Target, a MarR family transcriptional regulator from Streptomyces: MTLMETPQTPGGEETLTIPKLAARAGVSRTLVHRLATNPAEGWPAPRFRPGSSRPEYPVAWFDTYWAQRQARITQGRCTDLQRGPDGA

Starting nanobody binder, numbered sequentially along its chain: DVQLVESGGGLVQPGGSLRLSCAASGRTSSLYSMGWFRQAPGKEREFIGAIYVDTGVPYYALSEKGRFTISRDNSKNTLYLQMNSLRPEDTAVYYCAAVEWTDDDDYEKEYWGQGTLVTVSS

This is the structural model for those sequences.
């Protein structure tokens, strides 16, 4: 791990765990976990590093997913407090 | 700490069914995921599926085609794997795993059972 910025799963695609995805988006890991566990959110199957049971998800997929979600919030279709770290 | 003990493995004929159990004990309140993996001789360990502990929502490997069902009994801290339509290629040691959130955001602590052998053979 010493020379890599992000740990990789087999196949070379960059992935992150839920806590690191939450940090990337500037939100709580509890929020990201709830989204990941909601079937309606359409998250991909998790990937695993060799020897690990920690679920990881593709960063590119998450970035697209998150941008689309923020666009819906900006349109006023969601009134919850799921804004990033600025929370109310 | 958490301890995981699998049971229910054994010899079963092709087309048969088997139910595996994973009993969790110890400080289980901080677990957020429990799941099943398997390893056939000479192969890499393979994810089967898991359940998010707080919501009870299962998720499965993309290669899984609906023959296996994961469920959890919260009152007994026990995870189950129901396996149907078993085939010889399902022969493997089946491992239970659990992940807990820790105070260190860089780490999620993992727990593994010792495994239970399933042999599918005519």
């Amino acid at each position: 791990m010493t020379l890599m910025e992000t740990p990789q799963t087999p196949g070379g695609e960059e992935t992150l765990t839920i806590p690191k995805l939450a940090a990337r988006a500037g939100v709580s890991r509890t929020l990201v976990h709830r989204l990941a566990t909601n079937p309606a959110e359409g998250w991909p199957a998790p990937r695993f590093r060799p020897g690990s049971s920690r679920p990881e998800y593709p960063v590119a997929w998450f970035d697209t997913y998150w941008a689309q979600r923020q666009a819906r919030i900006t349109q006023g279709r969601c009134t919850d407090l799921q804004r990033g770290p600025d929370g109310a | 700490d958490v301890q995981l003990v699998e049971s229910g493995g054994g010899l079963v004929q092709p087309g048969g069914s088997l139910r595996l159990s994973c009993a969790a004990s110890g400080r289980t309140s901080s677990l957020y995921s429990m799941g099943w993996f398997r390893q056939a001789p000479g192969k890499e360990r393979e994810f089967i599926g898991a359940i998010y502990v707080d919501t009870g929502v299962p998720y499965y490997a993309l290669s899984e085609k609906g023959r296996f069902t994961i469920s959890r009994d919260n009152s007994k801290n026990t995870l189950y794997l129901q396996m149907n339509s078993l085939r010889p290629e399902d022969t493997a040691v089946y491992y239970c795993a659990a992940v807990e959130w820790t105070d260190d955001d860089d780490y999620e602590k993992e727990y593994w059972g010792q495994g239970t052998l399933v042999t599918v053979s005519s």

Every structure and binding outcome here comes from computation, and none from experiment.

## Round 1

What happens when the binder takes leucine in place of Tyr32, arginine in place of Asp54, phenylalanine in place of Tyr59 and serine in place of Trp101?

Result: It ranks worse, so the start remains the running best. Tyr32, Asp54 and Trp101 originally all meet target His33, and stripping that cluster may be the cost. The variant has no reliable pose to confirm this.

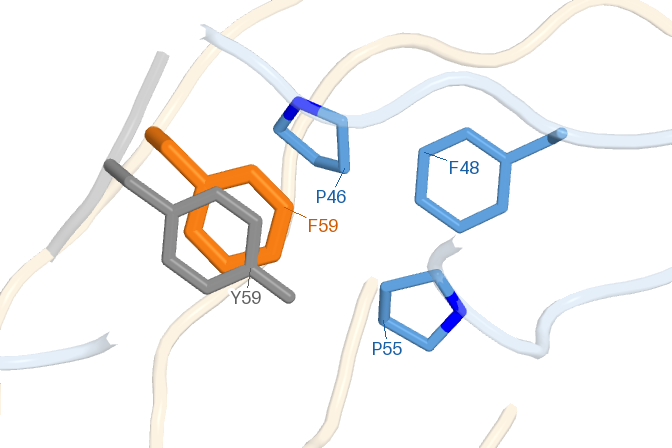
Phenylalanine (orange) in place of Tyr59 (gray), with target Pro46, Phe48 and Pro55 (blue). Each close-up shows one of several predicted models, with close polar atoms joined by dashes; the text counts only contacts that most of the models share.

## Round 2

How does the binder fare with threonine in place of Tyr52, tyrosine in place of Val99 and tryptophan in place of Glu110?

Result: Predicted affinity decreases. The new pose is uncertain, but tryptophan cannot reproduce Glu110's salt bridge to target Arg54, and threonine probably lacks the reach for Tyr52's hydrogen bond to target Tyr57.

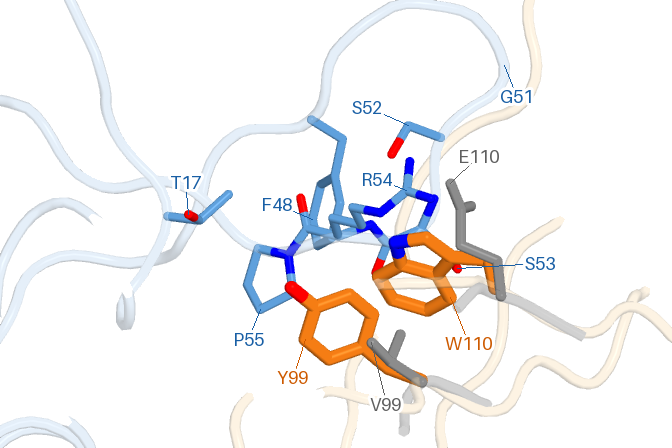
Tryptophan in place of Glu110 and tyrosine in place of Val99, overlaid on the earlier pose near target Ser53 and Arg54.

## Round 3

What follows from valine in place of Glu108 and tyrosine in place of Glu110, both in the binder's CDR3 loop?

Result: The variant is inferior by the score. Both glutamates lie against target Arg54, so removing their negative charge plausibly hurts, although the new contacts cannot be assigned.

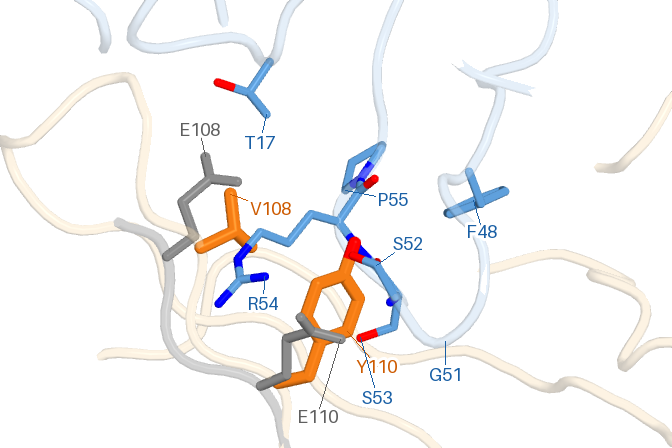
Valine in place of Glu108 and tyrosine in place of Glu110, overlaid on the earlier pose near target Thr17 and Arg54.

## Round 4

What about leucine in place of Tyr52, serine in place of Ala98, isoleucine in place of Val99 and phenylalanine in place of Asp106?

Result: The ranking is about level, and the changes are dropped. Leu52 still touches target His33 but loses Thr37 and the bond to Tyr57. Binder Phe106 gains target Ala23, perhaps compensating.

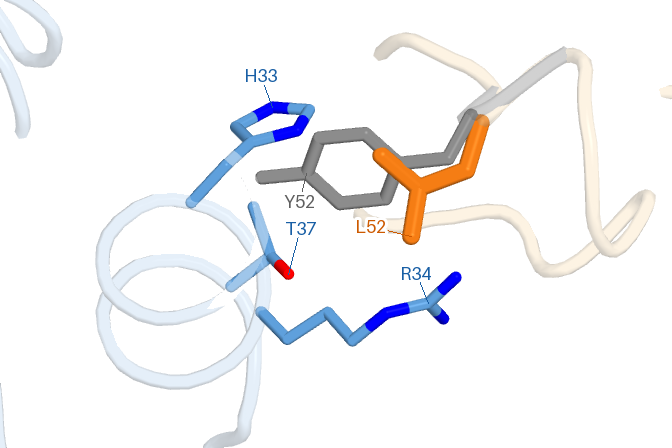
Leucine in place of Tyr52 near target His33 and Thr37, with the old binder overlaid on the new pose.

## Round 5

How does CDR3 respond to serine in place of Ala98, glutamate in place of Asp105 and glycine in place of Tyr107?

Result: The modelled interface improves, giving a new running best. Target Arg29 trades its salt bridge with binder Asp105 for one with Asp103 and hydrogen-bonds to the Gly107 backbone. Binder Trp101 also reaches target Ile18. Glycine's flexibility may let the loop resettle, but its effect is not isolated.

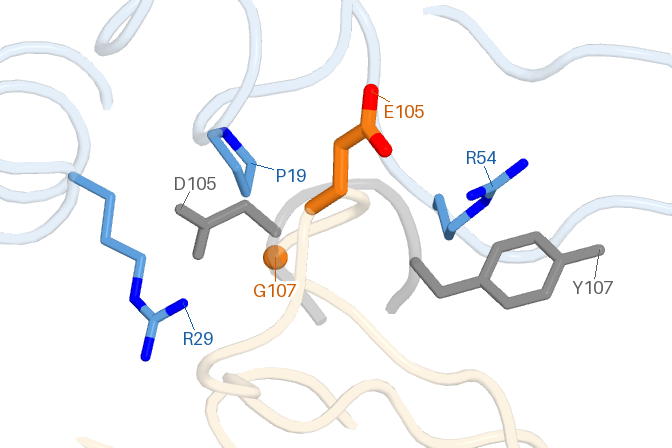
Glutamate in place of Asp105 and glycine in place of Tyr107, with target Pro19, Arg29 and Arg54.

## Round 6

What comes of leucine in place of Tyr52, aspartate in place of Trp101 and glutamate in place of Thr102?

Result: The design is predicted to bind far more weakly, with no dependable pose. Trp101's broad ring covers target Ile18, Pro19, Arg29 and His33, a surface that a small, charged aspartate probably cannot fill.

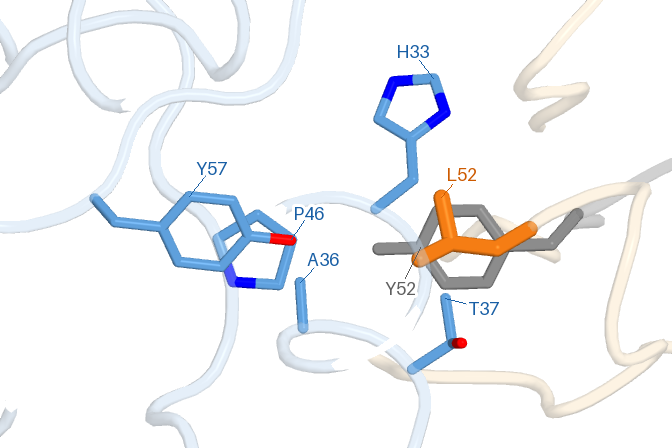
Leucine in place of Tyr52, with target His33, Thr37 and Tyr57.

## Round 7

Where does the binder rank with histidine in place of Asp54, leucine in place of Ser98, glutamine in place of Thr102 and threonine in place of Glu110?

Result: It ranks far worse and cannot be placed reliably. One suspect among the four is the loss of Glu110, which hydrogen-bonds to target Ser52 and Ser53 and pairs with Arg54.

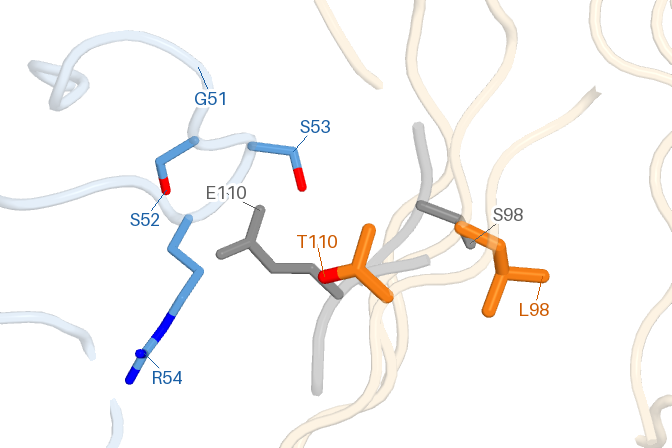
Threonine in place of Glu110 and leucine in place of Ser98, with target Gly51 through Arg54.

## Round 8

What do tyrosine in place of Trp101 and tyrosine in place of Glu110 do?

Result: Predicted affinity decreases sharply. With the pose unresolved, chemistry suggests two costs: a smaller ring over the target's patch around Ile18 and Pro19, and no charge at binder position 110 to meet target Arg54.

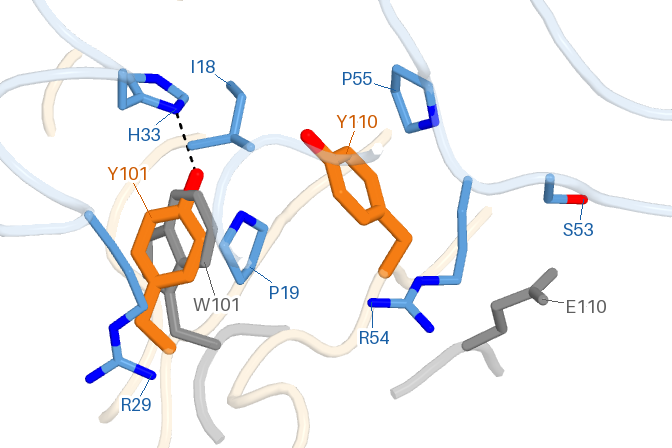
Tyrosines in place of Trp101 and Glu110, with target Ile18, Pro19, His33 and Arg54.

## Round 9

What is the effect of leucine in place of Ser33 in CDR1 and isoleucine in place of Val57 in CDR2?

Result: The design is superior by the score and becomes the running best. Neither old residue steadily touches the target, whereas Leu33 meets target Pro55 and Ile57 meets target Pro39. The larger hydrophobic side chains probably help bury those proline rings.

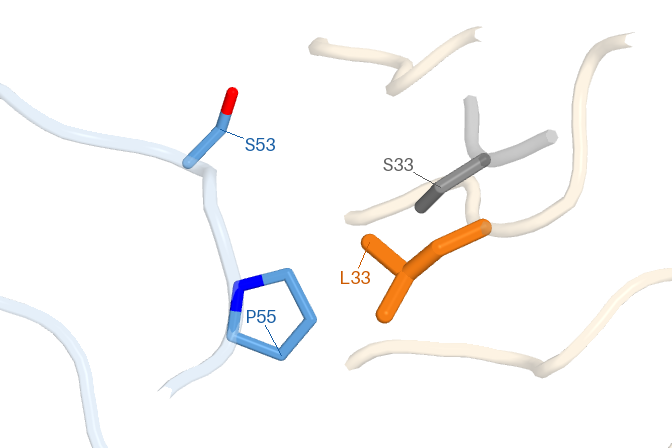
Leucine in place of Ser33, with target Ser53 and Pro55.

## Round 10

How do valine in place of Thr55 and aspartate in place of Glu108 fare?

Result: The modelled interface deteriorates greatly. Val55 rests against target Thr37 and Pro39, but the shorter Asp108 gives up target Pro19 and the Arg54 salt bridge, making only a backbone hydrogen bond to Arg54. Binder Gly107 also releases target Arg29. These losses appear to outweigh the gains.

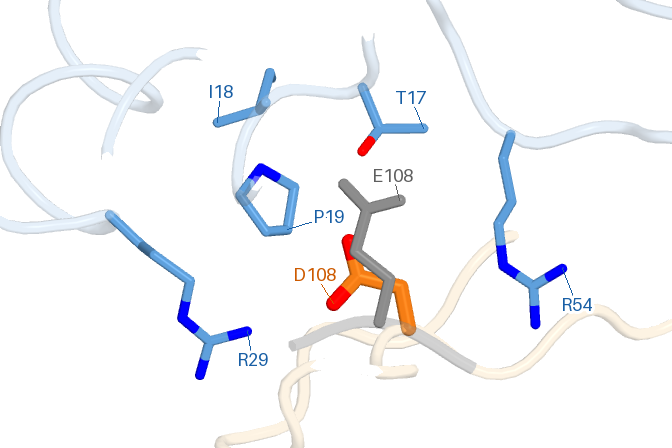
Aspartate in place of Glu108, with target Pro19, Arg29 and Arg54.

## Round 11

What happens with valine in place of Ile57, leucine in place of Tyr59 and asparagine in place of Asp104?

Result: Predicted affinity hardly moves, and the running best stands. Val57 loses target Pro39, and Leu59 keeps target Pro46 but not Ala45. A new backbone hydrogen bond from binder Glu105 to target Lys20 may offset this.

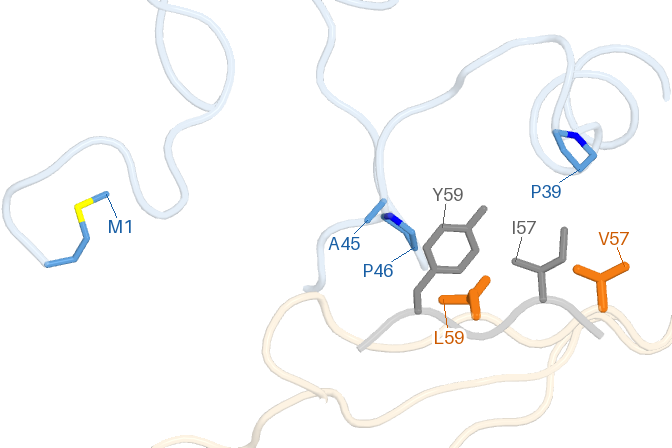
Leucine in place of Tyr59 and valine in place of Ile57, with target Pro39, Ala45 and Pro46.

## Round 12

What if three starting residues return: valine in place of Ile57, alanine in place of Ser98 and aspartate in place of Glu105?

Result: The design ranks about the same and is not adopted. Contact with target Pro39 again proves dispensable. By elimination, binder Gly107 and Leu33 are the likelier sources of the earlier gains.

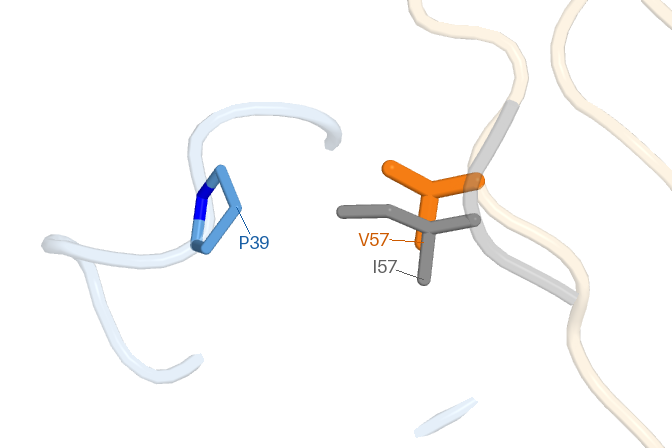
Valine in place of Ile57, with target Pro39.

## Round 13

How does the binder do with isoleucine in place of Leu31 and glutamate in place of Lys109?

Result: Predicted affinity increases, and both changes are kept. Ile31 makes no lasting contact, and Glu109 only grazes target Arg54, which loses its salt bridge to binder Glu108. Swapping positive charge for negative near an arginine may help, as may binder Leu33 reaching target Phe48, but the contacts give no clear explanation.

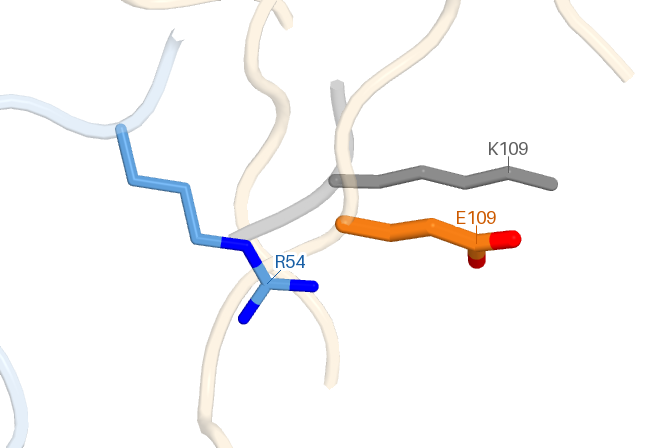
Glutamate in place of Lys109, with target Arg54.

## Round 14

What results from valine in place of Thr55, threonine in place of Pro58, alanine in place of Glu100 and aspartate in place of Glu108?

Result: The design is predicted to bind more tightly and becomes the running best. Val55 meets target Thr37, while Asp108 holds target Pro19 and forms both a salt bridge and a backbone hydrogen bond with Arg54. The same pair ranks far worse in round 10, so context seems decisive. Thr58 and Ala100, though without steady contacts, may reshape the loops, or the round 13 changes may matter.

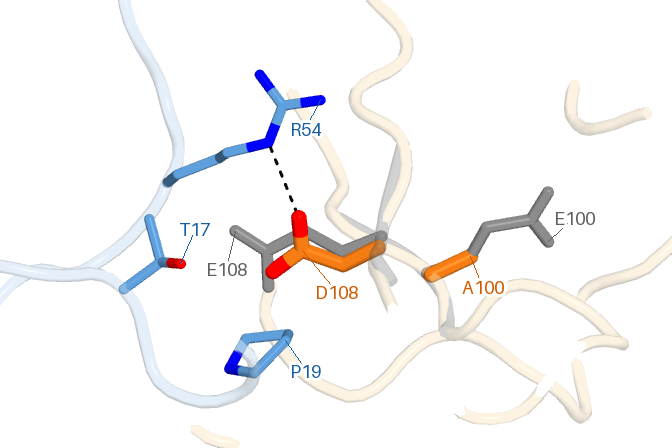
Aspartate in place of Glu108 and alanine in place of Glu100, with target Thr17, Pro19 and Arg54.

## Round 15

What about phenylalanine in place of Tyr32, arginine in place of both Ile57 and Ser98, and methionine in place of Glu109?

Result: The variant is far inferior by the score. Phe32 adds target Ile18, but Arg57 loses target Thr37, and binder Tyr52 slips off target His33 and Pro55. The shift toward positive charge may suit this arginine-bearing site poorly.

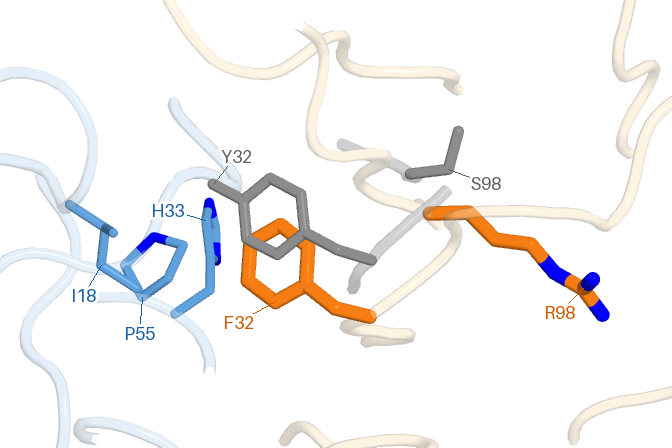
Phenylalanine in place of Tyr32 and arginine in place of Ser98, with target Ile18, His33 and Pro55.

## Round 16

What follows from histidine in place of Tyr32, asparagine in place of Tyr52, threonine in place of Val99 and aspartate in place of Thr102?

Result: The modelled interface deteriorates severely, and the pose shifts. Both tyrosines' contacts with target His33 and Pro55 vanish, and binder Trp101 leaves target Ile18 and Pro19. New hydrogen bonds from Asn52 and Thr99 to the target backbone apparently cannot replace that aromatic packing.

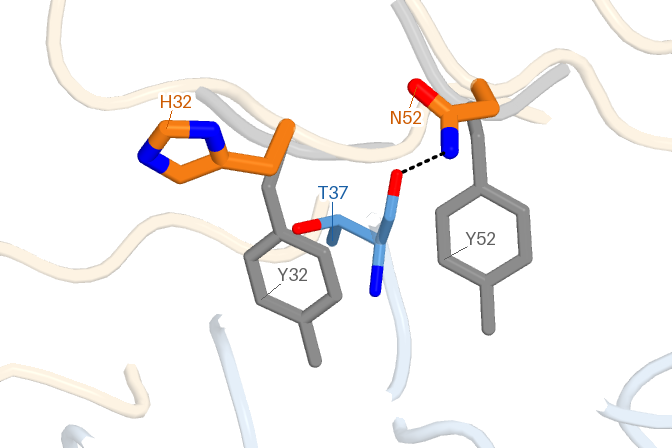
Asparagine in place of Tyr52 and histidine in place of Tyr32, with target Thr37 and the old binder overlaid on the new pose.

## Round 17

Where do serine in place of Leu33, asparagine in place of Asp54 and glutamine in place of Ala97 leave the binder?

Result: It roughly ties the running best, which stays. Ser33 loses target Phe48 and Asn54 loses target His33, while Gln97 hydrogen-bonds to target Gly51 and Ser53. Polar bonds along this target loop may balance the lost packing.

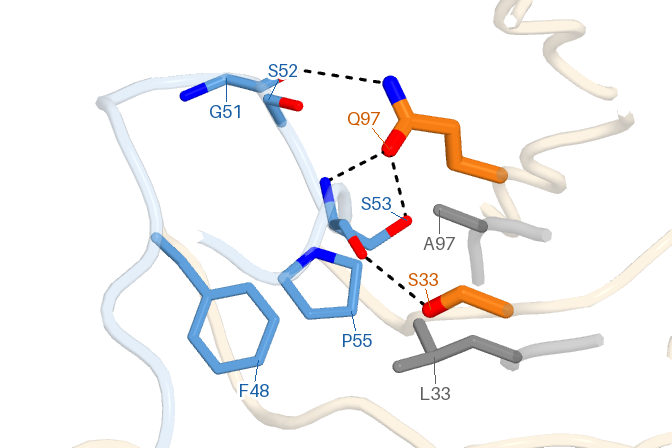
Serine in place of Leu33 and glutamine in place of Ala97, with target Phe48, Gly51, Ser53 and Pro55.

## Round 18

How do threonine in place of Val55, phenylalanine in place of Trp101 and tyrosine in place of Gly107 affect the design?

Result: It is predicted to bind more weakly. Thr55 still meets target Thr37, and Tyr107 keeps the backbone bond to target Arg29. Phe101 misses target Ile18 and Pro19, which implicates its smaller ring, though losing glycine may contribute.

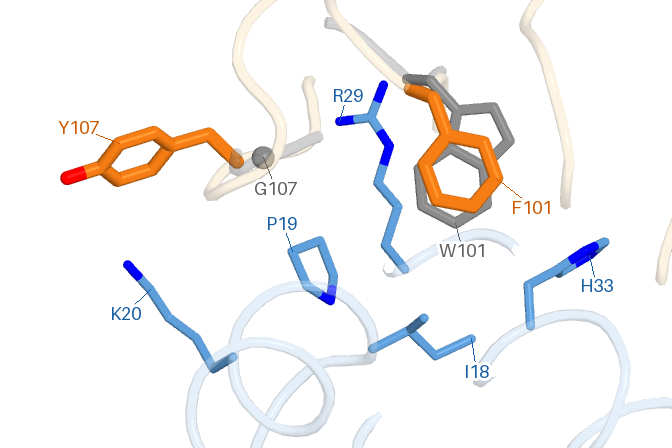
Phenylalanine in place of Trp101 and tyrosine in place of Gly107, with target Ile18, Pro19, Arg29 and His33.

## Round 19

What happens with glutamine in place of Asp54 and tryptophan in place of Asp108?

Result: The design ranks far worse. Trp108 adds target Ile18 and Pro55 but forfeits the Arg54 salt bridge. Gln54 leaves target His33, and binder Tyr52 loses target His33 and Pro55. The added bulk seems to disturb more than it supplies.

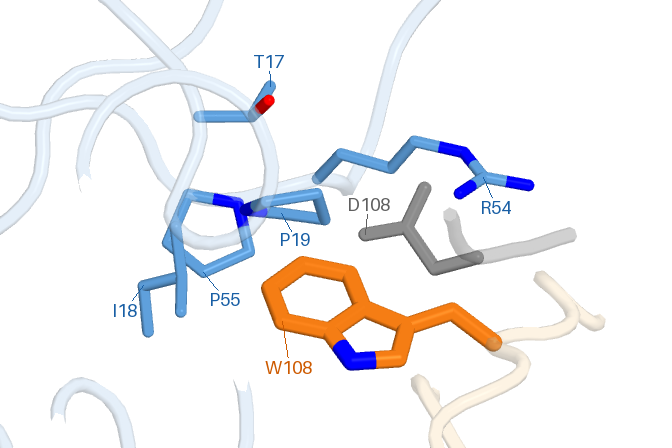
Tryptophan in place of Asp108, with target Ile18, Pro19, Arg54 and Pro55.

## What the predictions favor

The overall best comes from round 14 and ranks far better than the start: DVQLVESGGGLVQPGGSLRLSCAASGRTSSIYLMGWFRQAPGKEREFIGAIYVDVGITYYALSEKGRFTISRDNSKNTLYLQMNSLRPEDTAVYYCASVAWTDDEDGDEEYWGQGTLVTVSS

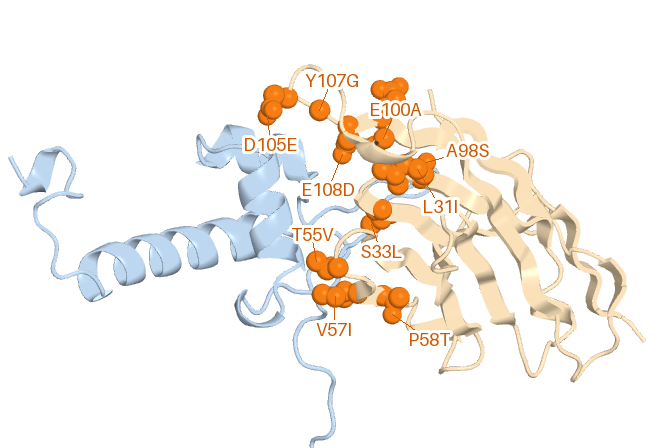
The final complex, with the target pale blue, the binder pale orange and side chains that differ from the start as orange spheres.

The predictions favor large aromatics at binder positions 32, 52 and 101, covering target His33 and nearby Ile18, Pro19 and Pro55. Every variant lacking Trp101 ranks worse, while leucine at 52 is tolerated in one combination. Binder framework residues Phe37, Phe47 and Trp112 add cover along the target loop from Phe48 to Ser53.

Acidic side chains at binder positions 108 and 110 are favored opposite target Arg54, with the better length at 108 depending on context. Target Arg29 takes backbone hydrogen bonds from CDR3, where Gly107 appears helpful. Binder Leu33 probably adds useful hydrophobic contact, while position 57 accepts valine or isoleucine.

The models disfavor removing those acids, adding positive charge, or trading the central aromatics for small polar residues. Because every round combines changes, each of these preferences remains an inference.